# Designing a minibinder against a lysine- and arginine-rich face of a glyoxalase-family protein

The site is a helix crowded with lysine and arginine, flanked by a loop and strands that add more lysine. Between the charges lie a few greasy side chains. A binder must answer the positive charge without leaving its own acids unpaired, and must also find enough nonpolar surface to hold on to. The target is a glyoxalase/bleomycin resistance/dioxygenase family protein from Zooshikella, and the binder is an 89-residue minibinder.

Target sequence: MYTLNAVRIFTYNFNRALDFYKHQLGLPVENVNMEAQFAVFNTGETKLVLETISGDALDKSQFIGRFTGISLIVKDMRKTLRRLKRKHVKLHSAPEKLEDGVKLIHVYDPDQNILTLVSPH

Starting binder sequence: SSSDENRVPMDEAEIDAFDDALAAAFQAQDLDGARAVLAEAGYSPDDIEVFKDGDGNIVSVAVRDADGEIVAFLPFFEIDEEFVRELKQ

Folding the sequences together gives this model.
């Protein structure tokens, strides 16, 4: 039996990305290691981990600047959108409202990684 | 001179209250309510920015403060073009 432990997001610039996830997106911080340049955010039972890729890493296009497949639930999408716009967070595409009333948006982080925010109904 | 004072932006609670009140007035199609909400915060109907889709339907409206920052944003519900037109008269 497997349990999902964590999802990982990669960055070229730890301080810029940390500011995005902590302050612009507003994720609760569990742990920050400035020396090792990684951070753990509390997103419930599964954790979101921000990791820095050094300049000597493999082809960085494989890890960065993509749809991450990560989806985060938000309580109030209208107020979330207002907050994100005030913090100048860029959307990947126009906000969507599905037939069942589910709302979703796709947001860019500073490394062009794409996360999905979803409001169930 | 009063011209050398910087305007203080609304705090987060004031922004939330303004945005909620304006959204409620739009949802109820309450012209007098929408005008009152705007006026109480120092705005006019002309401050409402309208966003349309490719078919010309209003898909959202926004209000910005003096610094250009959004203080109200009303997506995800149908906004009647006639309501906006009458509001801006």
């Amino acid at each position: 039996m497997y349990t999902l432990n964590a999802v990982r997001i990669f960055t070229y610039n730890f301080n810029r990305a940390l500011d995005f996830y902590k302050h612009q997106l507003g994720l609760p911080v569990e742990n920050v290691n400035m020396e090792a340049q990684f951070a753990v955010f509390n997103t419930g039972e599964t954790k979101l981990v921000l990791e820095t890729i050094s300049g000597d890493a493999l082809d960085k296009s494989q890890f960065i600047g993509r749809f991450t497949g990560i989806s985060l639930i938000v309580k109030d999408m209208r107020k979330t959108l207002r907050r994100l716009k005030r913090k100048h967070v860029k959307l990947h595409s126009a906000p969507e409202k599905l037939e069942d009333g589910v709302k979703l948006i796709h947001v860019y982080d500073p490394d062009q990684n794409i996360l999905t925010l979803v409001s169930p109904h | 001179s009063s011209s050398d004072e910087n305007r203080v932006p609304m705090d987060e609670a004031e922004i939330d209250a303004f945005d909620d009140a304006l959204a409620a007035a739009f949802q109820a199609q309450d012209l007098d309510g929408a005008r009152a909400v705007l006026a109480e915060a120092g705005y006019s109907p002309d401050d409402i920015e309208v966003f349309k889709d490719g078919d010309g339907n209003i898909v959202s409206v926004a209000v910005r403060d003096a610094d250009g920052e959004i203080v109200a944003f009303l997506p995800f519900f149908e906004i009647d073009e006639e309501f906006v037109r009458e509001l801006k008269q």

Every structure described here is a model, and the trials are ranked by computed predictions about the interface, not by measured affinity.

The target's helix supplies Met77, Arg78, Lys79, Leu81, Arg82, Lys85 and Arg86; Pro95, Glu96, Lys97 and Lys103 lie beside it. In the starting design, the binder's first helix set Asp16, Asp19 and Asp20 against the target's arginines and Lys79. The binder's Ile70, Phe73, Pro75 and Phe76, from its third strand and the adjoining loops, covered the greasier parts. Each trial edited the working design, meaning the best one so far.

## 1. Asp20Glu, Ala23Leu and Gln29Lys

Asp20, on the binder's first helix, formed salt bridges with the target's Arg78 and Lys79. Ala23, one turn along, only grazed Arg78, and Gln29, in a loop, had no steady contact with the target. With all three edits, the modelled interaction got weaker, and the working design stayed as it was. The model gave no dependable placement for the new side chains, so the contacts do not show which edit was at fault.

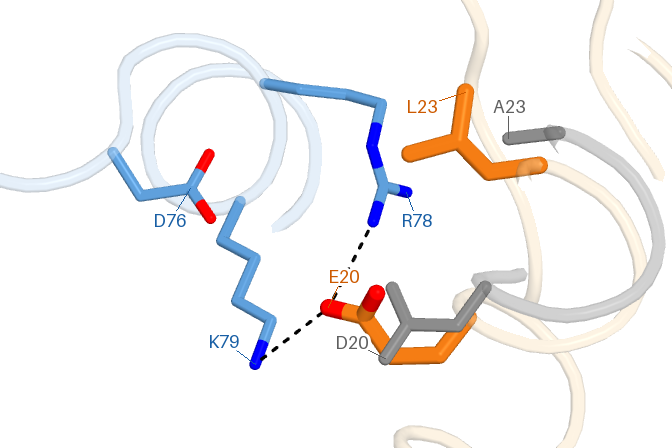
Close-up of the binder edits Asp20Glu and Ala23Leu, with old side chains in gray, new ones in orange and the target's Asp76, Arg78 and Lys79 in blue. Each close-up shows one of several predicted models, with close polar atoms joined by dashes; a bond that most other predictions lack is treated as absent in the text.

## 2. Phe73Tyr

Phe73, on the binder's third strand, lay against the target's Leu81, Arg82 and Lys85. The edit kept the aromatic ring and added a hydroxyl group. Computed binding was essentially unchanged, and the edit was not carried forward. Tyr73 touched the same three target residues, which probably explains the small effect: the ring did the work in both versions.

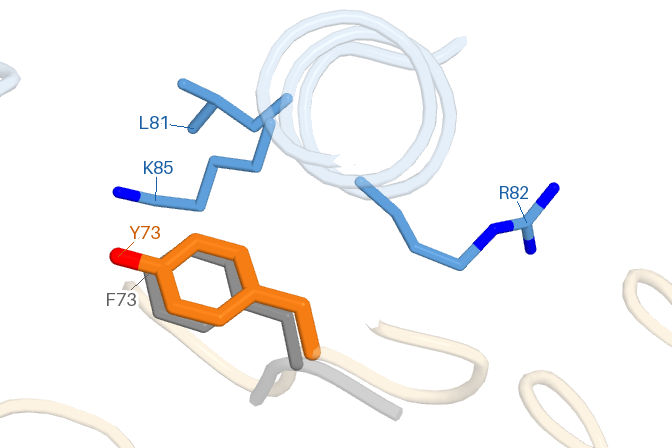
Close-up of the binder edit Phe73Tyr, with the target's Leu81, Arg82 and Lys85.

## 3. Asp16Asn, Asp19Asn and Phe76Leu

On the binder's first helix, Asp16 paired with the target's Arg82, and Asp19 paired with both Arg78 and Arg82. Phe76, in a loop, covered the target's Met77, Leu81, Pro95 and Lys103, while its backbone hydrogen-bonded to Lys97. The triple edit was predicted to bind far more weakly and was dropped. No reliable new contacts could be read from the model. Removing two negative charges facing arginines is a likely contributor, but the smaller side chain at 76 may have mattered too.

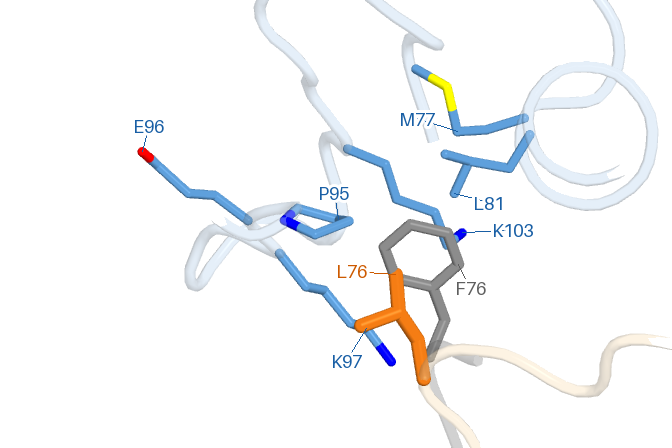
Close-up of the binder edit Phe76Leu, laid onto the earlier design's pose, with the target's Met77, Leu81, Pro95, Glu96, Lys97 and Lys103.

## 4. Phe73Tyr and Phe77Trp

Phe73 still lay against the target's Leu81, Arg82 and Lys85. Phe77, in the loop after the strand, had no steady contact with the target. Together the edits made the modelled interaction stronger, and both entered the working design.

Tyr73 kept its predecessor's contacts, while Trp77 reached the target's Met77, Leu81, Pro95, Lys97 and Lys103. Neighbors shifted as well: the binder's Phe76 gave up Met77 and Leu81, and its Glu78 came to rest on Arg78. Since Phe73Tyr alone had been nearly neutral, the large, mostly nonpolar tryptophan is the likelier source of the gain, though it was not tried by itself.

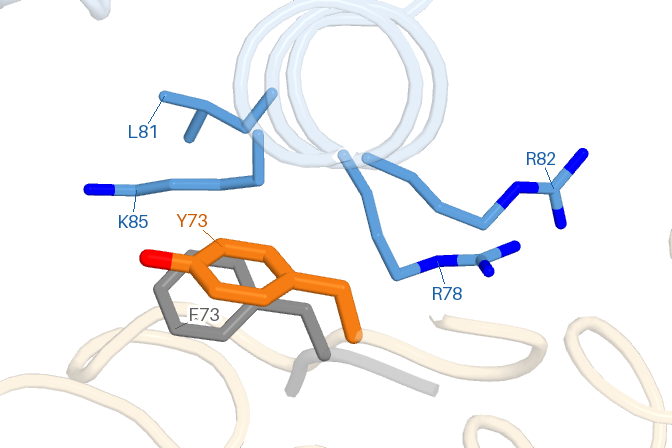
Close-up of the binder edit Phe73Tyr, with the target's Arg78, Leu81, Arg82 and Lys85.

## 5. Ile70Leu and Glu78Pro

Ile70, in a binder loop, covered the target's Lys85 and hydrogen-bonded through its backbone to Arg86. Glu78, in the loop beyond Trp77, rested on Arg78. Computed binding went down sharply with this pair, and neither edit was kept.

Leu70 preserved both contacts, but Pro78 lost touch with the target, and the neighboring Trp77 lost Met77, Leu81 and Pro95. Proline's rigidity may have disturbed the loop that positions the tryptophan, although the two edits were not separated.

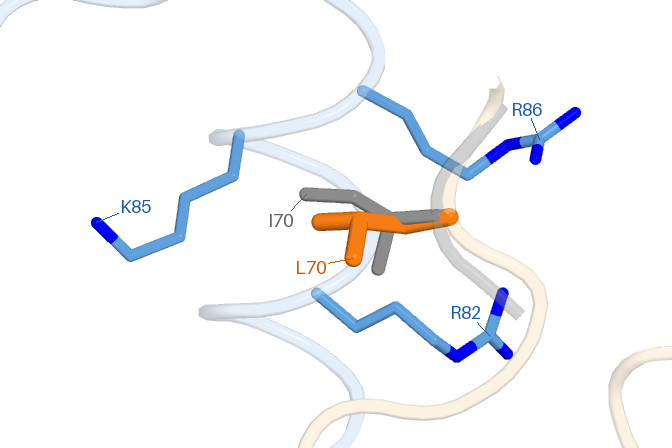
Close-up of the binder edit Ile70Leu, with the target's Arg82, Lys85 and Arg86.

## 6. Asp20Asn

Asp20 held salt bridges to the target's Arg78 and Lys79. This single edit kept the side chain's size but removed its charge. The variant was predicted to bind more weakly, so Asp20 stayed. Asn20 kept only a hydrogen bond to Arg78. The likely reason is plain: a neutral amide cannot replace an acid's attraction to two positively charged residues.

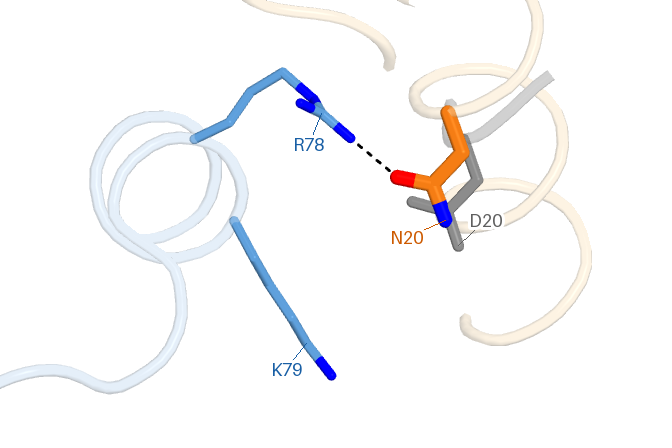
Close-up of the binder edit Asp20Asn, with the target's Arg78 and Lys79.

## 7. Ala23Asp

By now the binder's small Ala23 was resting on the target's Arg78. The edit put an acid there. The modelled interaction became stronger, and Asp23 joined the working design. It stayed against Arg78 and added a salt bridge to it, while the binder's Ile15 regained contact with Arg82 and its Glu12 lost a salt bridge to Arg86. The new opposite-charge pairing probably contributed to the gain.

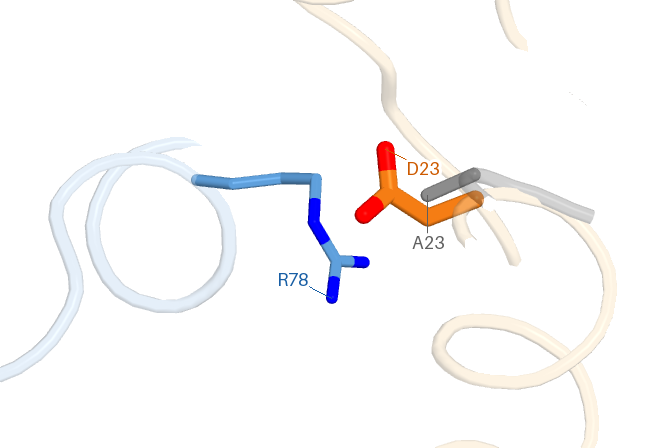
Close-up of the binder edit Ala23Asp, with the target's Arg78.

## 8. Asp19Trp, Ile70Tyr and Pro75Gln

Asp19 paired with the target's Arg78 and Arg82 and also hydrogen-bonded through its backbone to Arg78. Ile70 covered Lys85 and made a backbone hydrogen bond to Arg86. Pro75, on the binder's third strand, sat against Arg78 and Leu81. With all three replaced, the design was predicted to bind far more weakly and was set aside. The new side chains had no trustworthy positions. Losing the acid at 19 probably hurt, but its share cannot be separated from those of the other two edits.

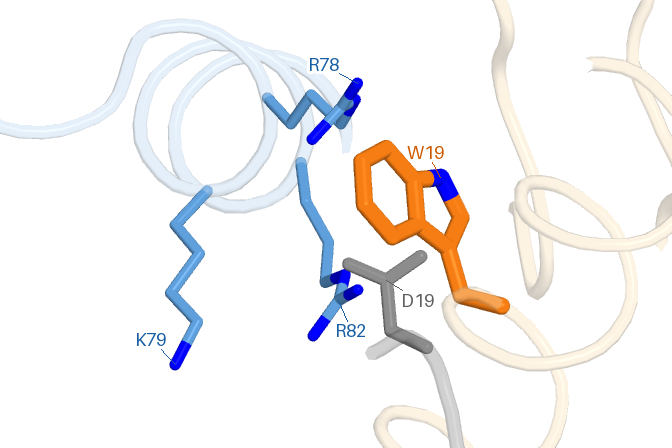
Close-up of the binder edit Asp19Trp, with the target's Arg78, Lys79 and Arg82.

## 9. Ile15Val and Asp19Ser

Ile15, on the binder's first helix, touched the target's Arg82, the same arginine that Asp19 paired with alongside Arg78. A large drop in computed binding followed, leaving the working design unchanged. Val15 moved to Arg86, and Ser19 kept contact with Arg82 through a hydrogen bond but formed no salt bridge. The missing charge at 19 is a likely cause, with some doubt because Ile15 was trimmed at the same time.

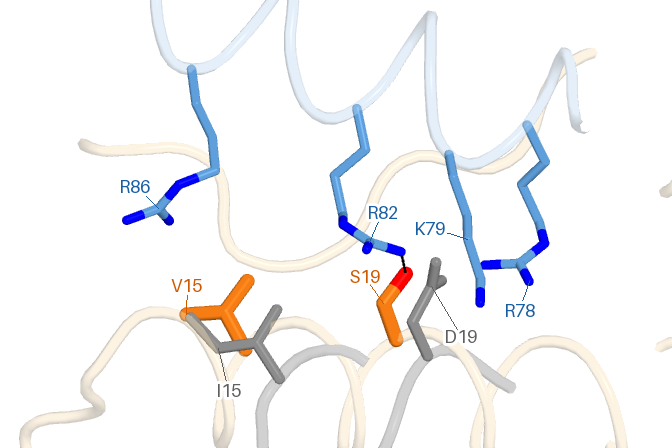
Close-up of the binder edits Asp19Ser and Ile15Val, with the target's Arg78, Lys79, Arg82 and Arg86.

## 10. Asp16Glu and Tyr73Phe

Asp16 paired with the target's Arg82, and Tyr73 covered Leu81, Arg82 and Lys85. The edits lengthened the acid and returned position 73 to phenylalanine. The modelled interaction got much weaker, and both edits were rejected. No new contacts could be assigned with confidence. Because the reverse exchange at 73 had been nearly neutral in the starting design, the longer acid at 16 is the likelier culprit, but this trial does not prove it.

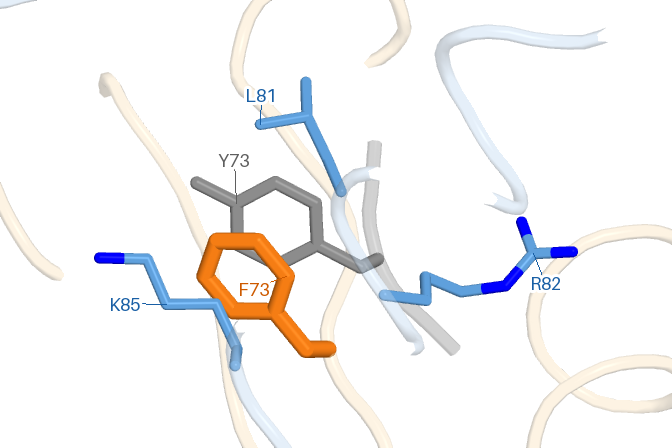
Close-up of the binder edit Tyr73Phe, with the target's Leu81, Arg82 and Lys85.

## 11. Asp20Glu and Asp23His

Asp20 bridged the target's Arg78 and Lys79, and Asp23 both rested on Arg78 and paired with it. Computed binding held about level, so the working design was not updated. Glu20 kept both salt bridges, though it also came near the target's like-charged Asp76. His23 still touched Arg78 but lost the salt bridge. Keeping an acid at 20 may explain part of the tolerance; the pair does not reveal whether one edit offset the other.

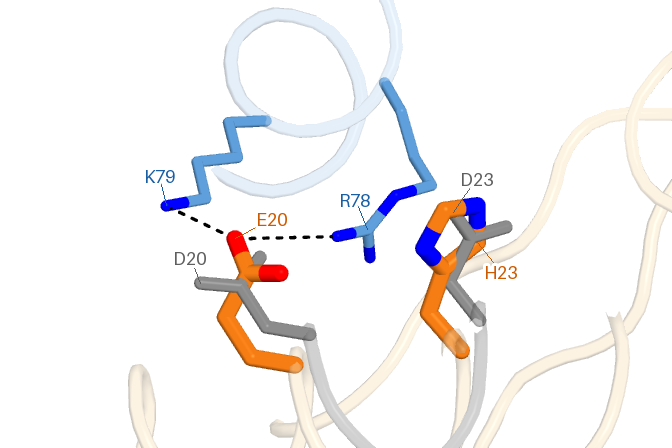
Close-up of the binder edits Asp20Glu and Asp23His, with the target's Arg78 and Lys79.

## 12. Asp23Tyr, Val71Ile and Glu78Asp

Asp23 had its contact and salt bridge with the target's Arg78. Val71, on the binder's third strand, only brushed Arg82 and Arg86, and Glu78 rested on Arg78. The combination was predicted to bind more tightly, and all three edits were carried forward.

Tyr23 stayed against Arg78 without the salt bridge, Ile71 had the same glancing contacts as valine, and Asp78 kept only a light touch. The contacts alone do not account for the gain. Tyrosine's broad aromatic ring may suit the long arginine side chain, but no trial isolated it.

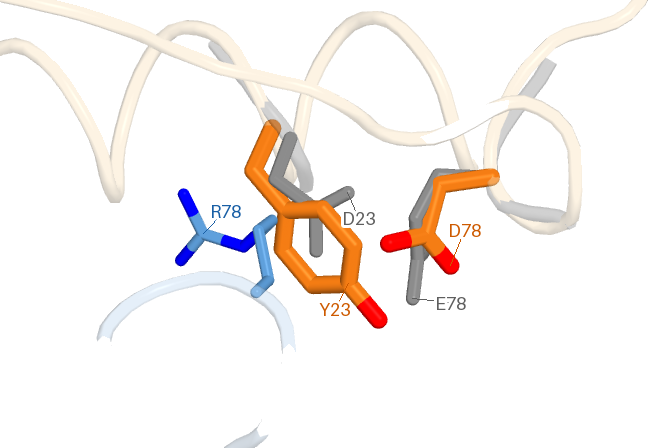
Close-up of the binder edits Asp23Tyr and Glu78Asp, with the target's Arg78.

## 13. Asp19Glu and Trp77Glu

Asp19 paired with the target's Arg78 and Arg82. Trp77 covered Met77, Leu81, Pro95, Lys97 and Lys103. After the edits, the design was predicted to bind far more weakly, and the working design kept both original residues. The model offered no dependable new contacts. Replacing a large aromatic side chain with a charged one over Met77, Leu81 and Pro95 probably cost nonpolar contact, though the edit at 19 may share the blame.

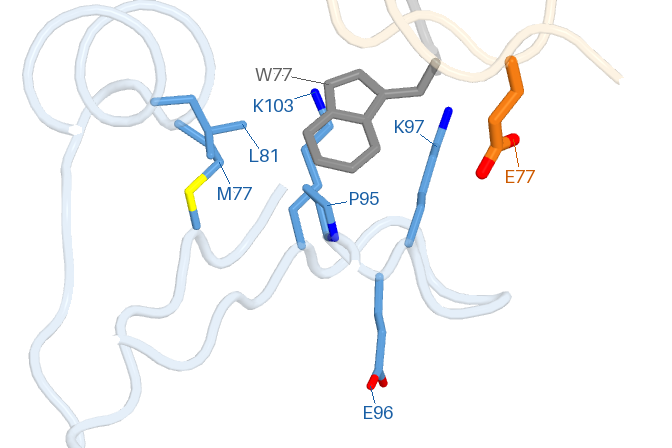
Close-up of the binder edit Trp77Glu, with the target's Met77, Leu81, Pro95, Glu96, Lys97 and Lys103.

## 14. Asp16Thr, Tyr23Ile and Glu69Pro

Asp16 now paired with both Lys79 and Arg82 of the target. Tyr23 lay against Arg78, and Glu69, in a binder loop, lightly touched Arg86. Computed binding fell steeply, and none of the edits was retained. The new contacts could not be read reliably. Loss of the negative charge at 16 is a reasonable suspect, but three simultaneous edits leave the cause open.

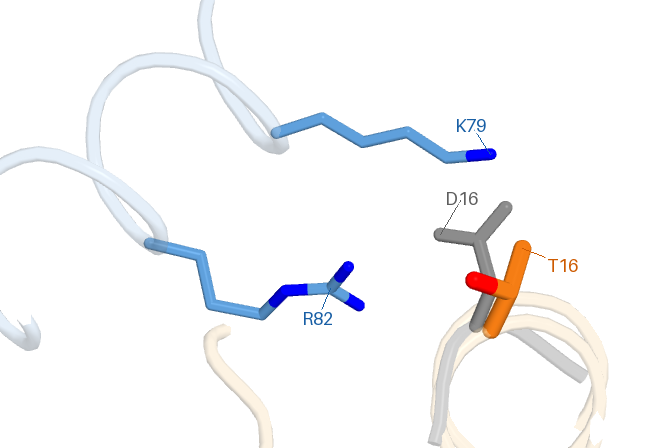
Close-up of the binder edit Asp16Thr, laid onto the earlier design's pose, with the target's Lys79 and Arg82.

## 15. Pro75Asp

Pro75 sat against the target's Arg78 and Leu81. This was the only edit, and it placed an acid near a mostly basic surface. Even so, the modelled interaction became much weaker, and Pro75 remained. Asp75 touched Leu81 and Pro95 but not Arg78, with no salt bridge formed. An acid is probably a poor match for those two nonpolar residues, although the modest change in contacts does not fully explain so large a loss.

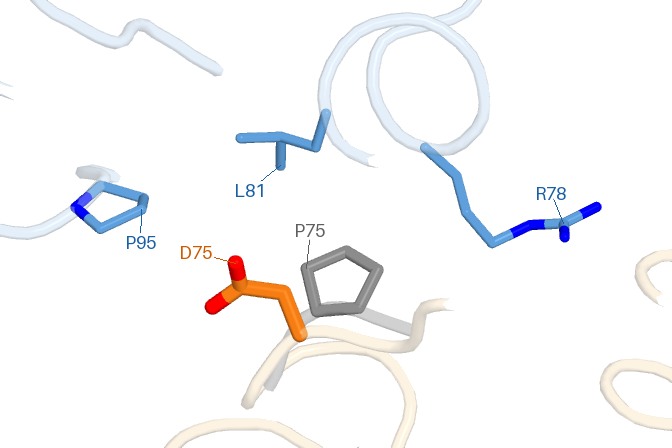
Close-up of the binder edit Pro75Asp, with the target's Arg78, Leu81 and Pro95.

## 16. Asp16Ser and Glu69Lys

Asp16 bridged the target's Lys79 and Arg82, while Glu69 lightly touched Arg86. The pair was predicted to bind far more weakly and went no further. Ser16 only skimmed Lys79, Lys69 brought a positive charge close to Arg86, and the binder's Ile70 lost its backbone hydrogen bond to that arginine. Both edits made the charge match worse, which probably explains the direction of the result but not each edit's share.

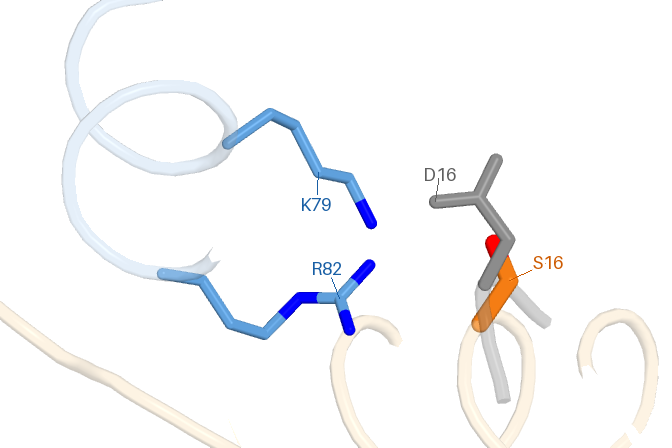
Close-up of the binder edit Asp16Ser, with the target's Lys79 and Arg82.

## 17. Asp16Glu and Tyr23Glu

Asp16 held its salt bridges to the target's Lys79 and Arg82, and Tyr23 lay against Arg78. Computed binding dropped by a large margin, and the working design kept both residues. Glu16 paired with Lys79 but no longer with Arg82; Glu23 touched Arg78 without forming a salt bridge. The longer acid at 16 may fit less well between its two partners, but the loss of tyrosine's ring could also have contributed.

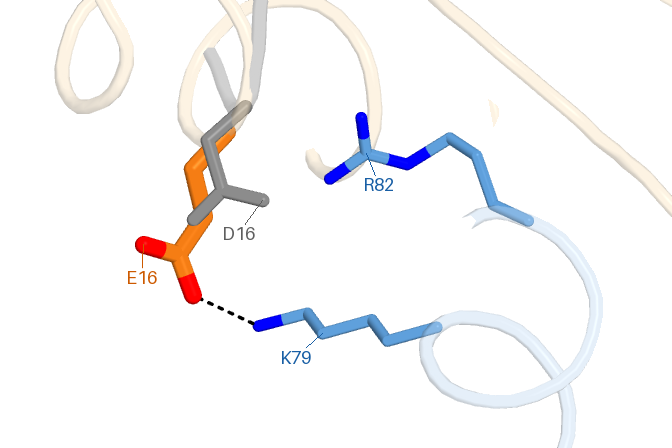
Close-up of the binder edit Asp16Glu, with the target's Lys79 and Arg82.

## The final design

The best design was the one from trial 12. It differs from the start by Ala23Tyr (reached by way of aspartate), Val71Ile, Phe73Tyr, Phe77Trp and Glu78Asp, and is predicted to bind far more tightly than the starting design. Whether it binds in reality is unknown.

Final binder sequence: SSSDENRVPMDEAEIDAFDDALYAAFQAQDLDGARAVLAEAGYSPDDIEVFKDGDGNIVSVAVRDADGEIIAYLPFWDIDEEFVRELKQ

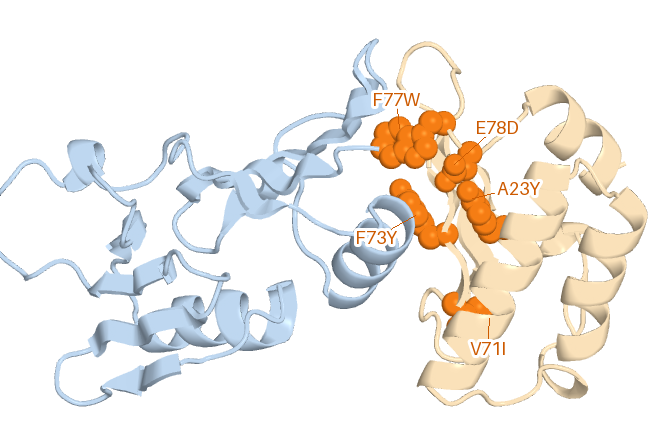
The whole final complex, with the target in pale blue, the binder in pale orange and the side chains that differ from the start as orange spheres.

## What this target wants from a binder

The predictions favor a row of short acids on the binder's first helix, facing the target's Arg78, Lys79 and Arg82. Asp16 and Asp19 look the most demanding: every replacement tried, including glutamate, came with a large predicted loss, though always alongside other edits. At 20, the charge matters, since asparagine alone was worse. Glutamate there gave mixed results in combinations, so aspartate is the safer choice.

Position 23 is more flexible. Aspartate improved on alanine, yet tyrosine was part of a further gain, so contact with the target's Arg78 seems to matter more than one particular charge.

The other half of the interface favors nonpolar and aromatic side chains. Position 73 wants an aromatic ring, with tyrosine and phenylalanine nearly equal when compared directly. Trp77 appears valuable over Met77, Leu81 and Pro95, where its broad surface also meets Lys97 and Lys103. Pro75 is best kept, as aspartate alone was much worse. Ile70 covers Lys85 and is a sensible residue to keep, but its replacements were never tested alone.

What the predictions advise against is neutralizing the helix acids, adding positive charge near Arg86, or putting an acid over the greasy patch merely because lysines are nearby. Proline at 78 is also a risk, given the contacts Trp77 lost in that trial. On this surface, acids belong where they can pair with lysine or arginine, and broad nonpolar side chains belong in between.